# Mutating a minibinder against RecA

The target is Protein RecA from a Paracoccaceae bacterium.

Target sequence: MTGNRTRVKVVKNKVAPPFKMTEFDIMYGKGISYSGDLLDLALQGGVVEKMGSWFSYKGEKIAQGREKVKGLLESDDKLMKNVLSDVKDYLELS

Starting binder sequence: SNAAIAAIRAEIFYLRYLFFLRKFKKETGIKSMSLQEFKRKVKERAKEKGTDEEIVNIYLENMTDKHLDETLAWLNQ

Predicted structure:
């Protein structure tokens, strides 16, 4: 059923259909990290700040290292909701 | 729970889409579209090109920033 789909194929033209890269990413274990996505948005919006290896939220250091911040967002529902809300506010004000 | 996580993921995707619209509009001047319209247009064009609908749905559920840029460029051809 999936024989032809296991073959990685060349992107063929000027603007290739984007789906082939997604199929490849999913098949080879590049799953979506929702906490990582949120962290990236929070950094872009200045909601979370990175100083060296430390990440801060509202002026307080919350974790050292990207993976620890991601874990914290996944385990601390209050932090997750607050960061989501602040990113949303940033987008609505800018 | 799975439902709570799915809601969070959907909201994060929506926020990511808003970031892309701002960046895209700033860089190109092209008028933005709603996320609902974006998904509809992607499904329509993919159907025209014969792409498996299941792959399209997986793509739309798991899109990253890189995929959004590529998809918007593809839609504007």
């Amino acid at each position: 059923m999936t024989g032809n789909r296991t073959r990685v194929k060349v992107v063929k033209n000027k603007v290739a259909p984007p789906f082939k890269m997604t199929e490849f990413d999913i098949m080879y274990g590049k799953g979506i990290s929702y906490s990582g996505d949120l962290l990236d948005l929070a950094l872009q919006g200045g909601v979370v700040e990175k100083m060296g290896s430390w990440f801060s939220y509202k002026g307080e250091k919350i974790a050292q290292g990207r993976e620890k911040v991601k874990g914290l967002l996944e385990s601390d529902d209050k932090l997750m909701k607050n960061v989501l809300s602040d990113v949303k506010d940033y987008l609505e004000l800018s | 729970s799975n439902a709570a996580i799915a809601a969070i993921r959907a909201e994060i995707f929506y926020l990511r889409y808003l970031f892309f619209l701002r960046k895209f509009k700033k860089e190109t001047g092209i008028k933005s579209m709603s996320l609902q319209e974006f998904k509809r247009k992607v499904k329509e064009r993919a159907k025209e090109k014969g792409t498996d609908e299941e792959i399209v749905n997986i793509y739309l559920e798991n899109m990253t920033d890189k995929h959004l840029d590529e998809t918007l460029a593809w839609l504007n051809q």

All structures and binding outcomes here come from computational prediction, not from measurement.

## Round 1: I55D

Binder I55, in helix 3, only grazes target F19 and E23. What does I55D do to binding?

Prediction: Nothing notable; binding holds steady.

D55 finds no lasting partner. Binder Y59 and H67 pick up target M21, while helix 3 loses its packing on target T22, I26 and I32, so this edge seems adjustable. Only improvements are carried forward, and the starting design remains the incumbent, the best so far.

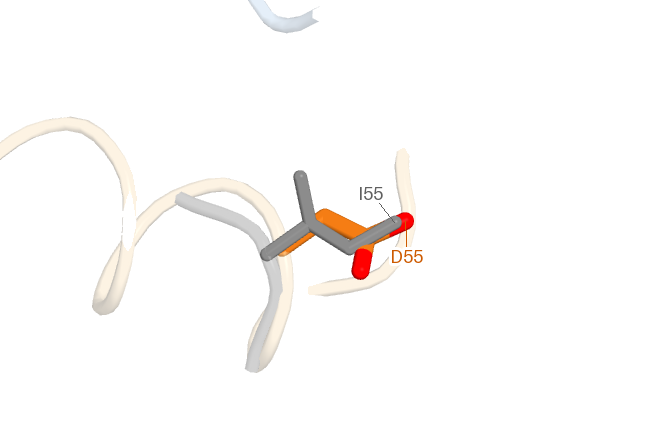
I55D, with no target residue near enough to draw; close-ups show old side chains in gray, new ones in orange and target residues in blue. The close-ups each come from a single predicted structure, whose polar contacts are dashed; the text goes by what most predictions agree on, which may be fewer bonds.

## Round 2: I12F

Binder I12, in helix 1, nestles against target Y34, D37, L38 and L84. With I12F, would the complex be more or less stable?

Prediction: Less stable.

The variant has no reliable modelled placement. Phenylalanine is still hydrophobic, so the likely problem is shape: a rigid ring replaces a compact, branched side chain.

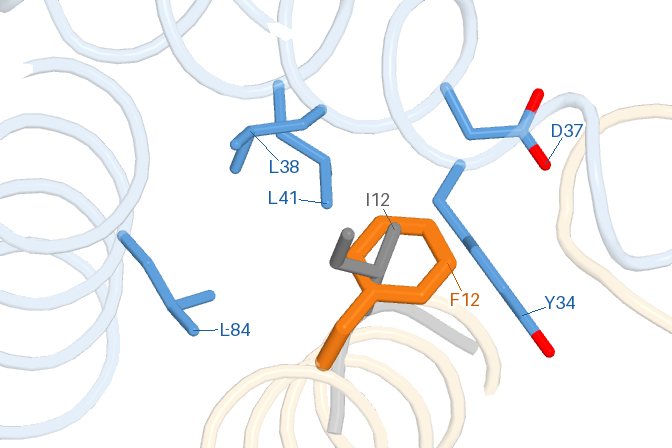
I12F beside target Y34, D37, L38, L41 and L84.

## Round 3: M63W/T64F

Binder loop residues M63 and T64 both brush target I32. How does M63W/T64F fare against the incumbent?

Prediction: It fares worse.

No convincing complex emerges. The faint original contacts do not explain this; either large ring might disturb the turn between helices 3 and 4.

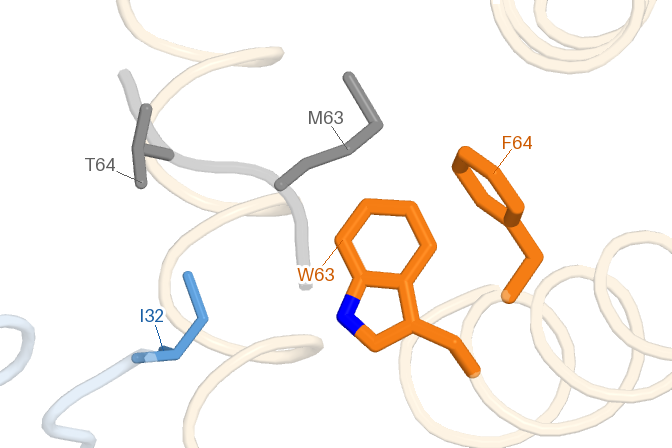
M63W/T64F overlaid on the incumbent's pose, near target I32.

## Round 4: V56A

Binder V56, in helix 3, rests on target F19. How does V56A affect binding?

Prediction: Binding stays about the same.

The shorter alanine hardly reaches that ring. Binder V42, A46, T51 and Y59 also surround it in the incumbent, which may make the valine's contribution dispensable.

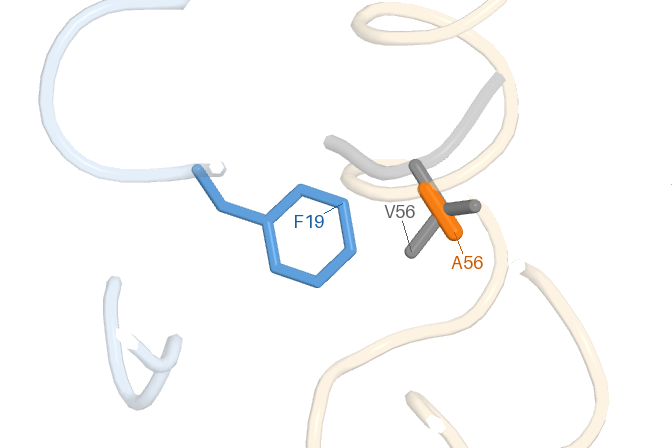
V56A beside target F19.

## Round 5: I12M/R16Q

In helix 1, binder I12 sits against target Y34, D37, L38 and L84, while R16 forms a salt bridge with target D37 and leans on L41. Would I12M/R16Q make the complex more or less stable?

Prediction: Less stable.

The binder's position becomes uncertain. Methionine lacks isoleucine's branching, and neutral glutamine cannot form a salt bridge. Either change could be responsible.

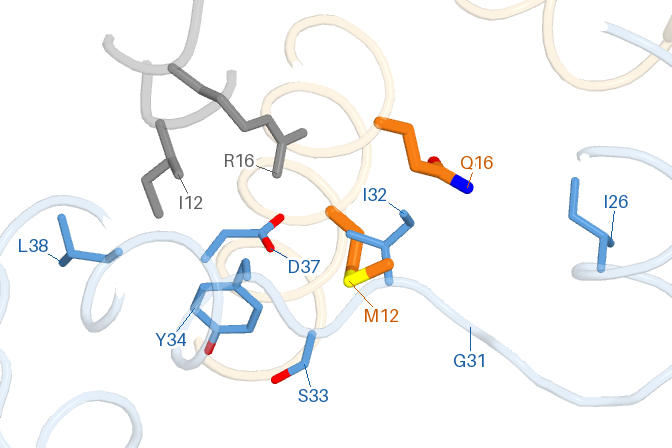
I12M/R16Q overlaid on the incumbent's pose, near target Y34, D37 and L38.

## Round 6: L15E

Binder L15, in helix 1, lies against target V87, K88 and L91. How does L15E compare with the incumbent?

Prediction: It does worse.

No dependable binding arrangement appears. Although target K88 offers an opposite charge, glutamate would probably have to shed water beside nonpolar V87 and L91, a costly exchange for a carboxylate.

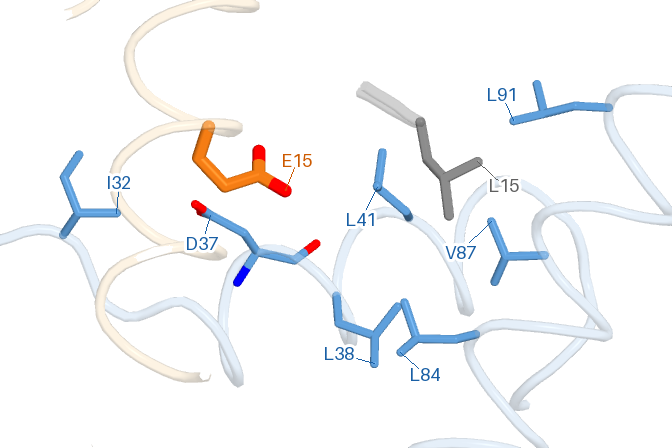
L15E overlaid on the incumbent's pose, near target L41, V87 and L91.

## Round 7: H67D

Binder H67, in helix 4, touches and hydrogen-bonds to target T22. What happens to binding with H67D?

Prediction: Little changes.

D67 makes no persistent contact, while binder I55 gains packing on target I26. The hydrogen bond appears expendable, perhaps because water can replace it.

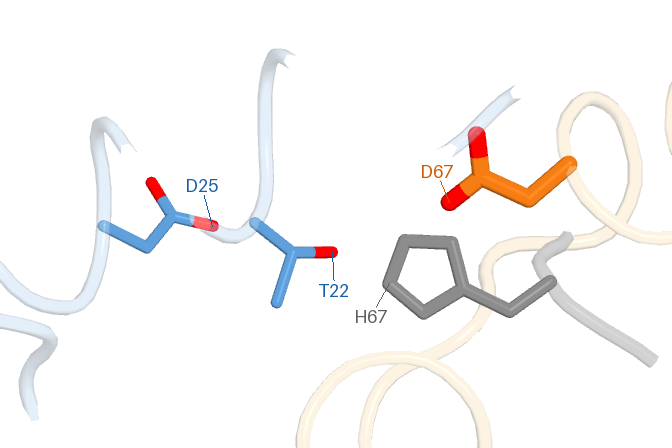
H67D with target T22 and D25.

## Round 8: L15N/A73P

Binder L15 contacts target V87, K88 and L91; A73, in helix 4, has no regular target partner. Does L15N/A73P raise or lower the stability of the complex?

Prediction: It lowers stability.

The variant cannot be placed with confidence. Asparagine brings a polar amide to a largely nonpolar patch, and proline may break helix 4. Their effects cannot be separated here.

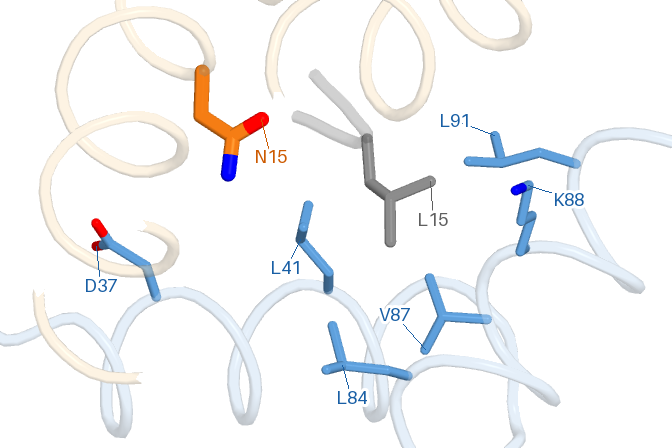
L15N overlaid on the incumbent's pose, near target V87, K88 and L91.

## Round 9: L15Q/V42F

Binder L15 meets target V87, K88 and L91, and V42, in helix 2, touches target F19. How does L15Q/V42F fare against the incumbent?

Prediction: It fares worse.

The modelled docking is unreliable. Glutamine's polarity may suit the patch poorly, much as glutamate's seems to, but the larger ring at position 42 could also crowd its neighbors.

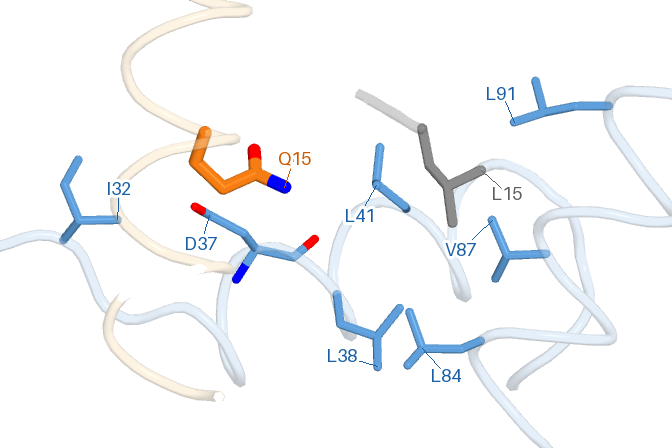
L15Q overlaid on the incumbent's pose, near target L41, V87 and L91.

## Round 10: F19R/D65Y

The binder's own F19, in helix 1, fits among target L41, Q44, V87, Y90 and L91. Binder D65, in helix 4, has no stable contact. What does F19R/D65Y do to binding?

Prediction: It weakens binding.

No clear pose results. Putting a charge in place of a ring in a mostly hydrophobic pocket is a plausible cause, though D65Y may contribute.

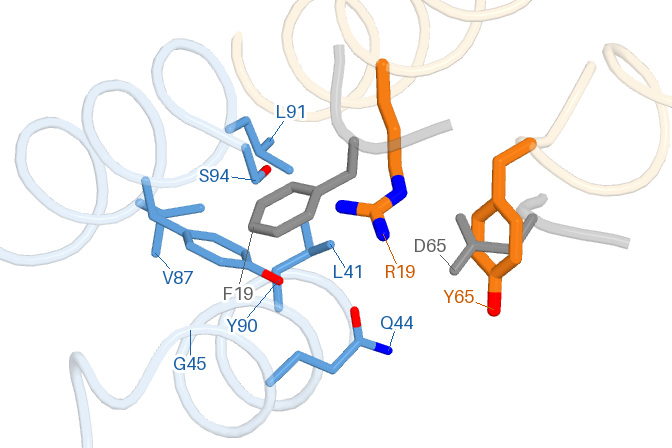
F19R/D65Y with target L41, Q44, V87, Y90 and L91.

## Round 11: I12Y

Binder I12 occupies the space lined by target Y34, D37, L38 and L84. With I12Y, would the complex be more or less stable?

Prediction: Less stable.

As with phenylalanine, the binder finds no secure position. Both aromatic mutations fall short on their own, suggesting a site better shaped for isoleucine.

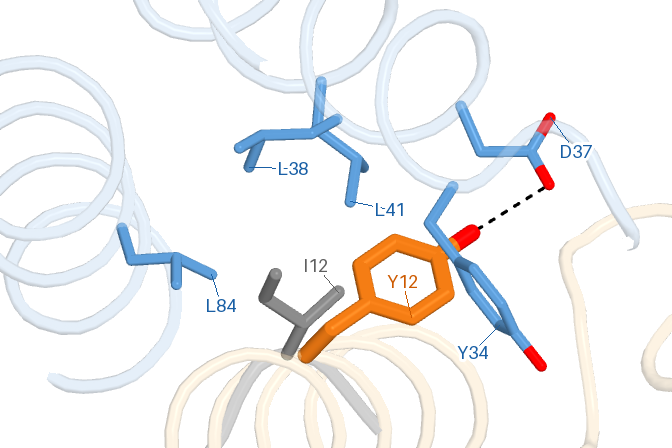
I12Y amid target Y34, D37, L38, L41 and L84.

## Round 12: L15Y/H67Y

Binder L15 presses on target V87, K88 and L91, while H67 hydrogen-bonds to target T22. How does L15Y/H67Y measure up to the incumbent?

Prediction: It comes out worse.

How the partners would meet is unclear. Position 67 tolerates aspartate, which points tentatively to tyrosine's bulk at 15, but a tyrosine at 67 could cause its own trouble.

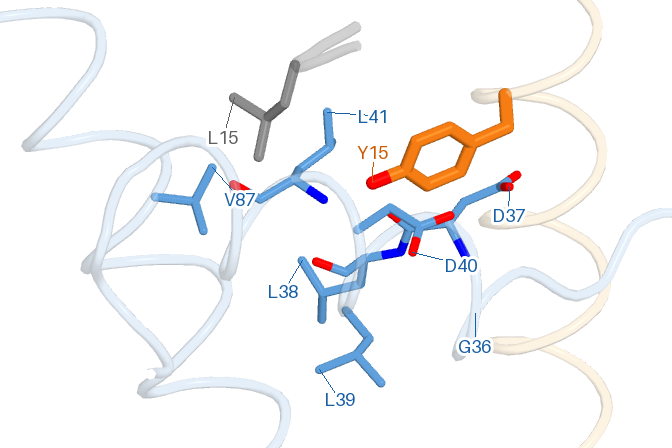
L15Y overlaid on the incumbent's pose, near target D37, L38, L41 and V87.

## Round 13: E11P

Binder E11, in helix 1, makes only glancing contact with target L84. What is the effect of E11P on binding?

Prediction: Binding weakens.

No trustworthy complex forms in the model. The backbone is the likelier explanation: proline lacks the amide hydrogen a helix needs and could kink it right beside binder I12.

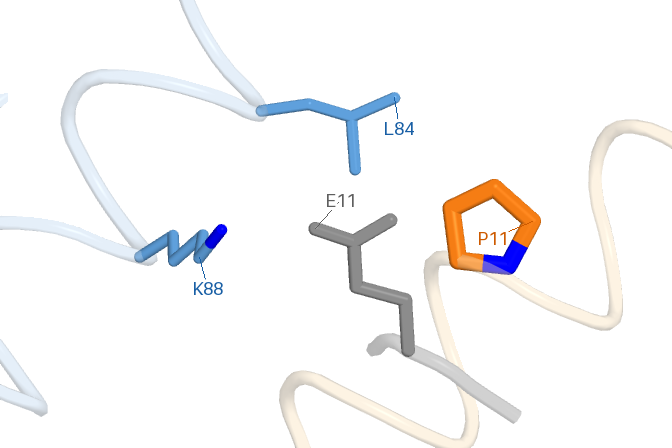
E11P near target L84 and K88.

## Round 14: L15W

Binder L15 covers target V87, K88 and L91 with a medium-sized aliphatic side chain. Would L15W leave the complex more or less stable?

Prediction: Less stable.

The variant has no well-defined placement. Tryptophan is hydrophobic but probably too large. Taken with the other mutations here, this suggests that position 15 needs both leucine's nonpolar character and its modest size.

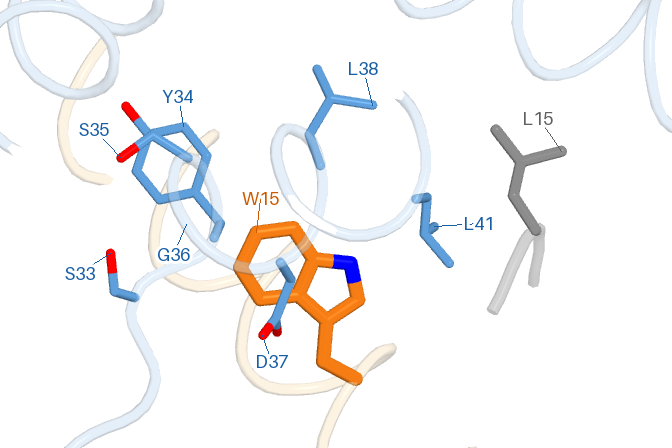
L15W overlaid on the incumbent's pose, near target Y34, D37, L38 and L41.

## Round 15: R22K/T51S

Binder R22, in helix 1, packs against target L91 and S94, hydrogen-bonding to both, including their backbones. Binder T51, in a loop, touches target F19. How does R22K/T51S fare against the incumbent?

Prediction: It fares about equally.

K22 keeps packing and a hydrogen bond with target S94 but lets go of L91. S51 merely skims target P17 and F19, and binder N62 leaves target I32. These conservative mutations seem to cost only nonessential contacts.

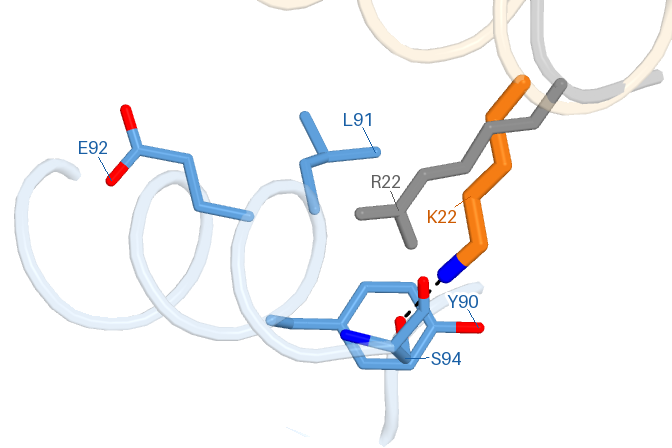
R22K with target Y90, L91, E92 and S94.

## Round 16: I8L

Binder I8, in helix 1, lies against target Y34 and M80. What does I8L do to binding?

Prediction: It strengthens binding.

L8 keeps M80 but loses Y34. Binder E11 gains packing and a salt bridge with target K88, and binder E70 reaches target P18, while L15 loses target L91. Leucine branches farther from the backbone and favors helices more than isoleucine does, which may help helix 1 settle. The I8L variant becomes the incumbent.

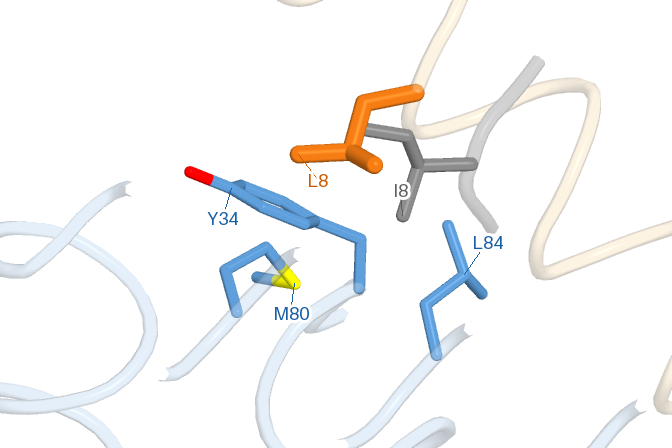
I8L beside target Y34, M80 and L84.

## Round 17: R16I/D65N

In this incumbent, binder R16 packs and forms a salt bridge with target D37, and binder D65 hydrogen-bonds to target Q44. With R16I/D65N, would the complex be more or less stable?

Prediction: Less stable.

The binding geometry becomes doubtful. Isoleucine cannot pair with D37, whereas asparagine can still hydrogen-bond. The lost positive charge, shared with the R16Q variant, is the leading suspect, though neither variant isolates it.

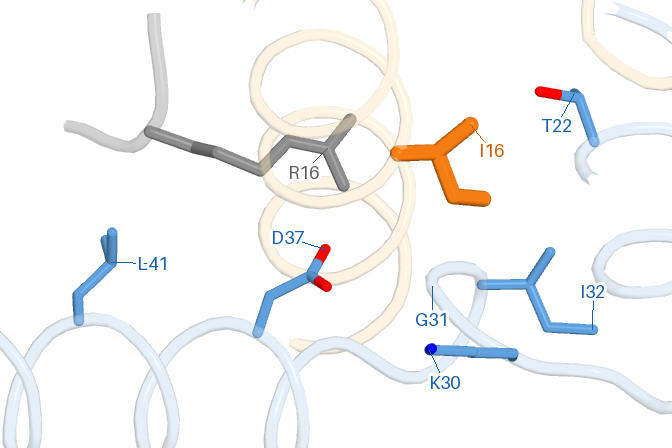
R16I overlaid on the incumbent's pose, near target I32, D37 and L41.

## Round 18: R16K

Binder R16 reaches from helix 1 to its salt-bridge partner, target D37. How does R16K compare with the incumbent?

Prediction: It fares better.

K16 retains the salt bridge and adds packing on target L41, and the binder shifts. Binder A10 meets target E23, F13 meets target I26, and Y14 hydrogen-bonds to the backbone of target P18. Binder V42, A46 and T51 release target F19. Lysine's smaller head may allow this rearrangement while preserving the charge. The incumbent is now I8L/R16K.

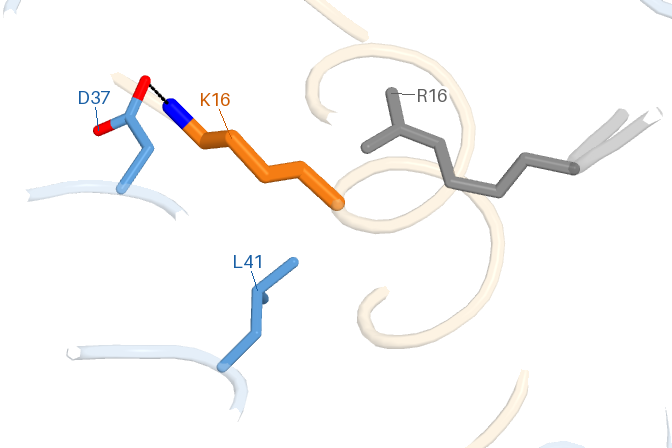
R16K with target D37 and L41.

## Round 19: A7R/F13A

In helix 1, binder A7 just grazes target E23, and F13 rests on target I26. What does A7R/F13A do to binding?

Prediction: It strengthens binding.

R7 packs on E23, without a salt bridge, and A13 contacts target Y28. Binder E11 gains a salt bridge with target K20, I55 meets target Y28 and I58 meets target I26, while W74 loses target V15. Removing the ring may make room for the target's loop, and arginine suits an acidic neighbor, but neither mutation can be credited alone. Both join the incumbent.

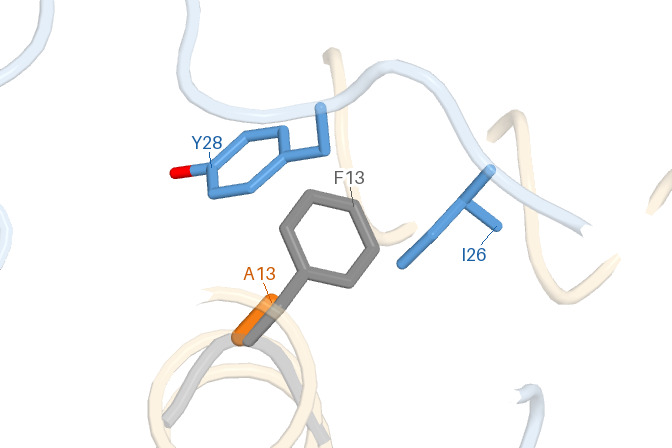
F13A beside target I26 and Y28.

## The overall best design

The best design carries A7R/I8L/F13A/R16K. It is predicted to bind far better than the starting design, and its interface is modelled with confidence.

Final binder sequence: SNAAIARLRAEIAYLKYLFFLRKFKKETGIKSMSLQEFKRKVKERAKEKGTDEEIVNIYLENMTDKHLDETLAWLNQ

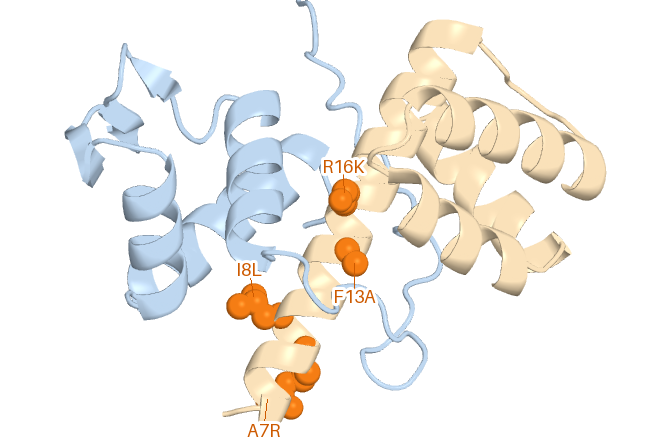
The final complex, with the target in pale blue, the binder in pale orange and side chains that differ from the start as orange spheres.

## What this target wants from a binder

The predictions favor an intact helix 1 laying well-fitted hydrophobic side chains against the target's helices. In the final model, binder L8 covers target Y34 and M80, I12 meets Y34, D37 and L38, and L15 meets K88 and L91. Binder F19 fills the pocket around target L41, V87, Y90 and L91, although its importance is never tested alone.

They also favor complementary charges: lysine at binder position 16 for target D37, and glutamate at 11 for target K20 and K88. Arginine at 7 and alanine at 13, facing target E23 and Y28, are supported as a pair. Binder Y14, I58 and Y59 hold the target's loops, while positions 55, 56 and 67 tolerate the mutations tried in the starting pose.

The predictions argue against aromatic rings at 12, charge or bulk at 15, and proline in helix 1. Paired mutations add more tentative warnings against polar amides at 15, a neutral residue at 16, a charge at 19 and large rings at 63 and 64.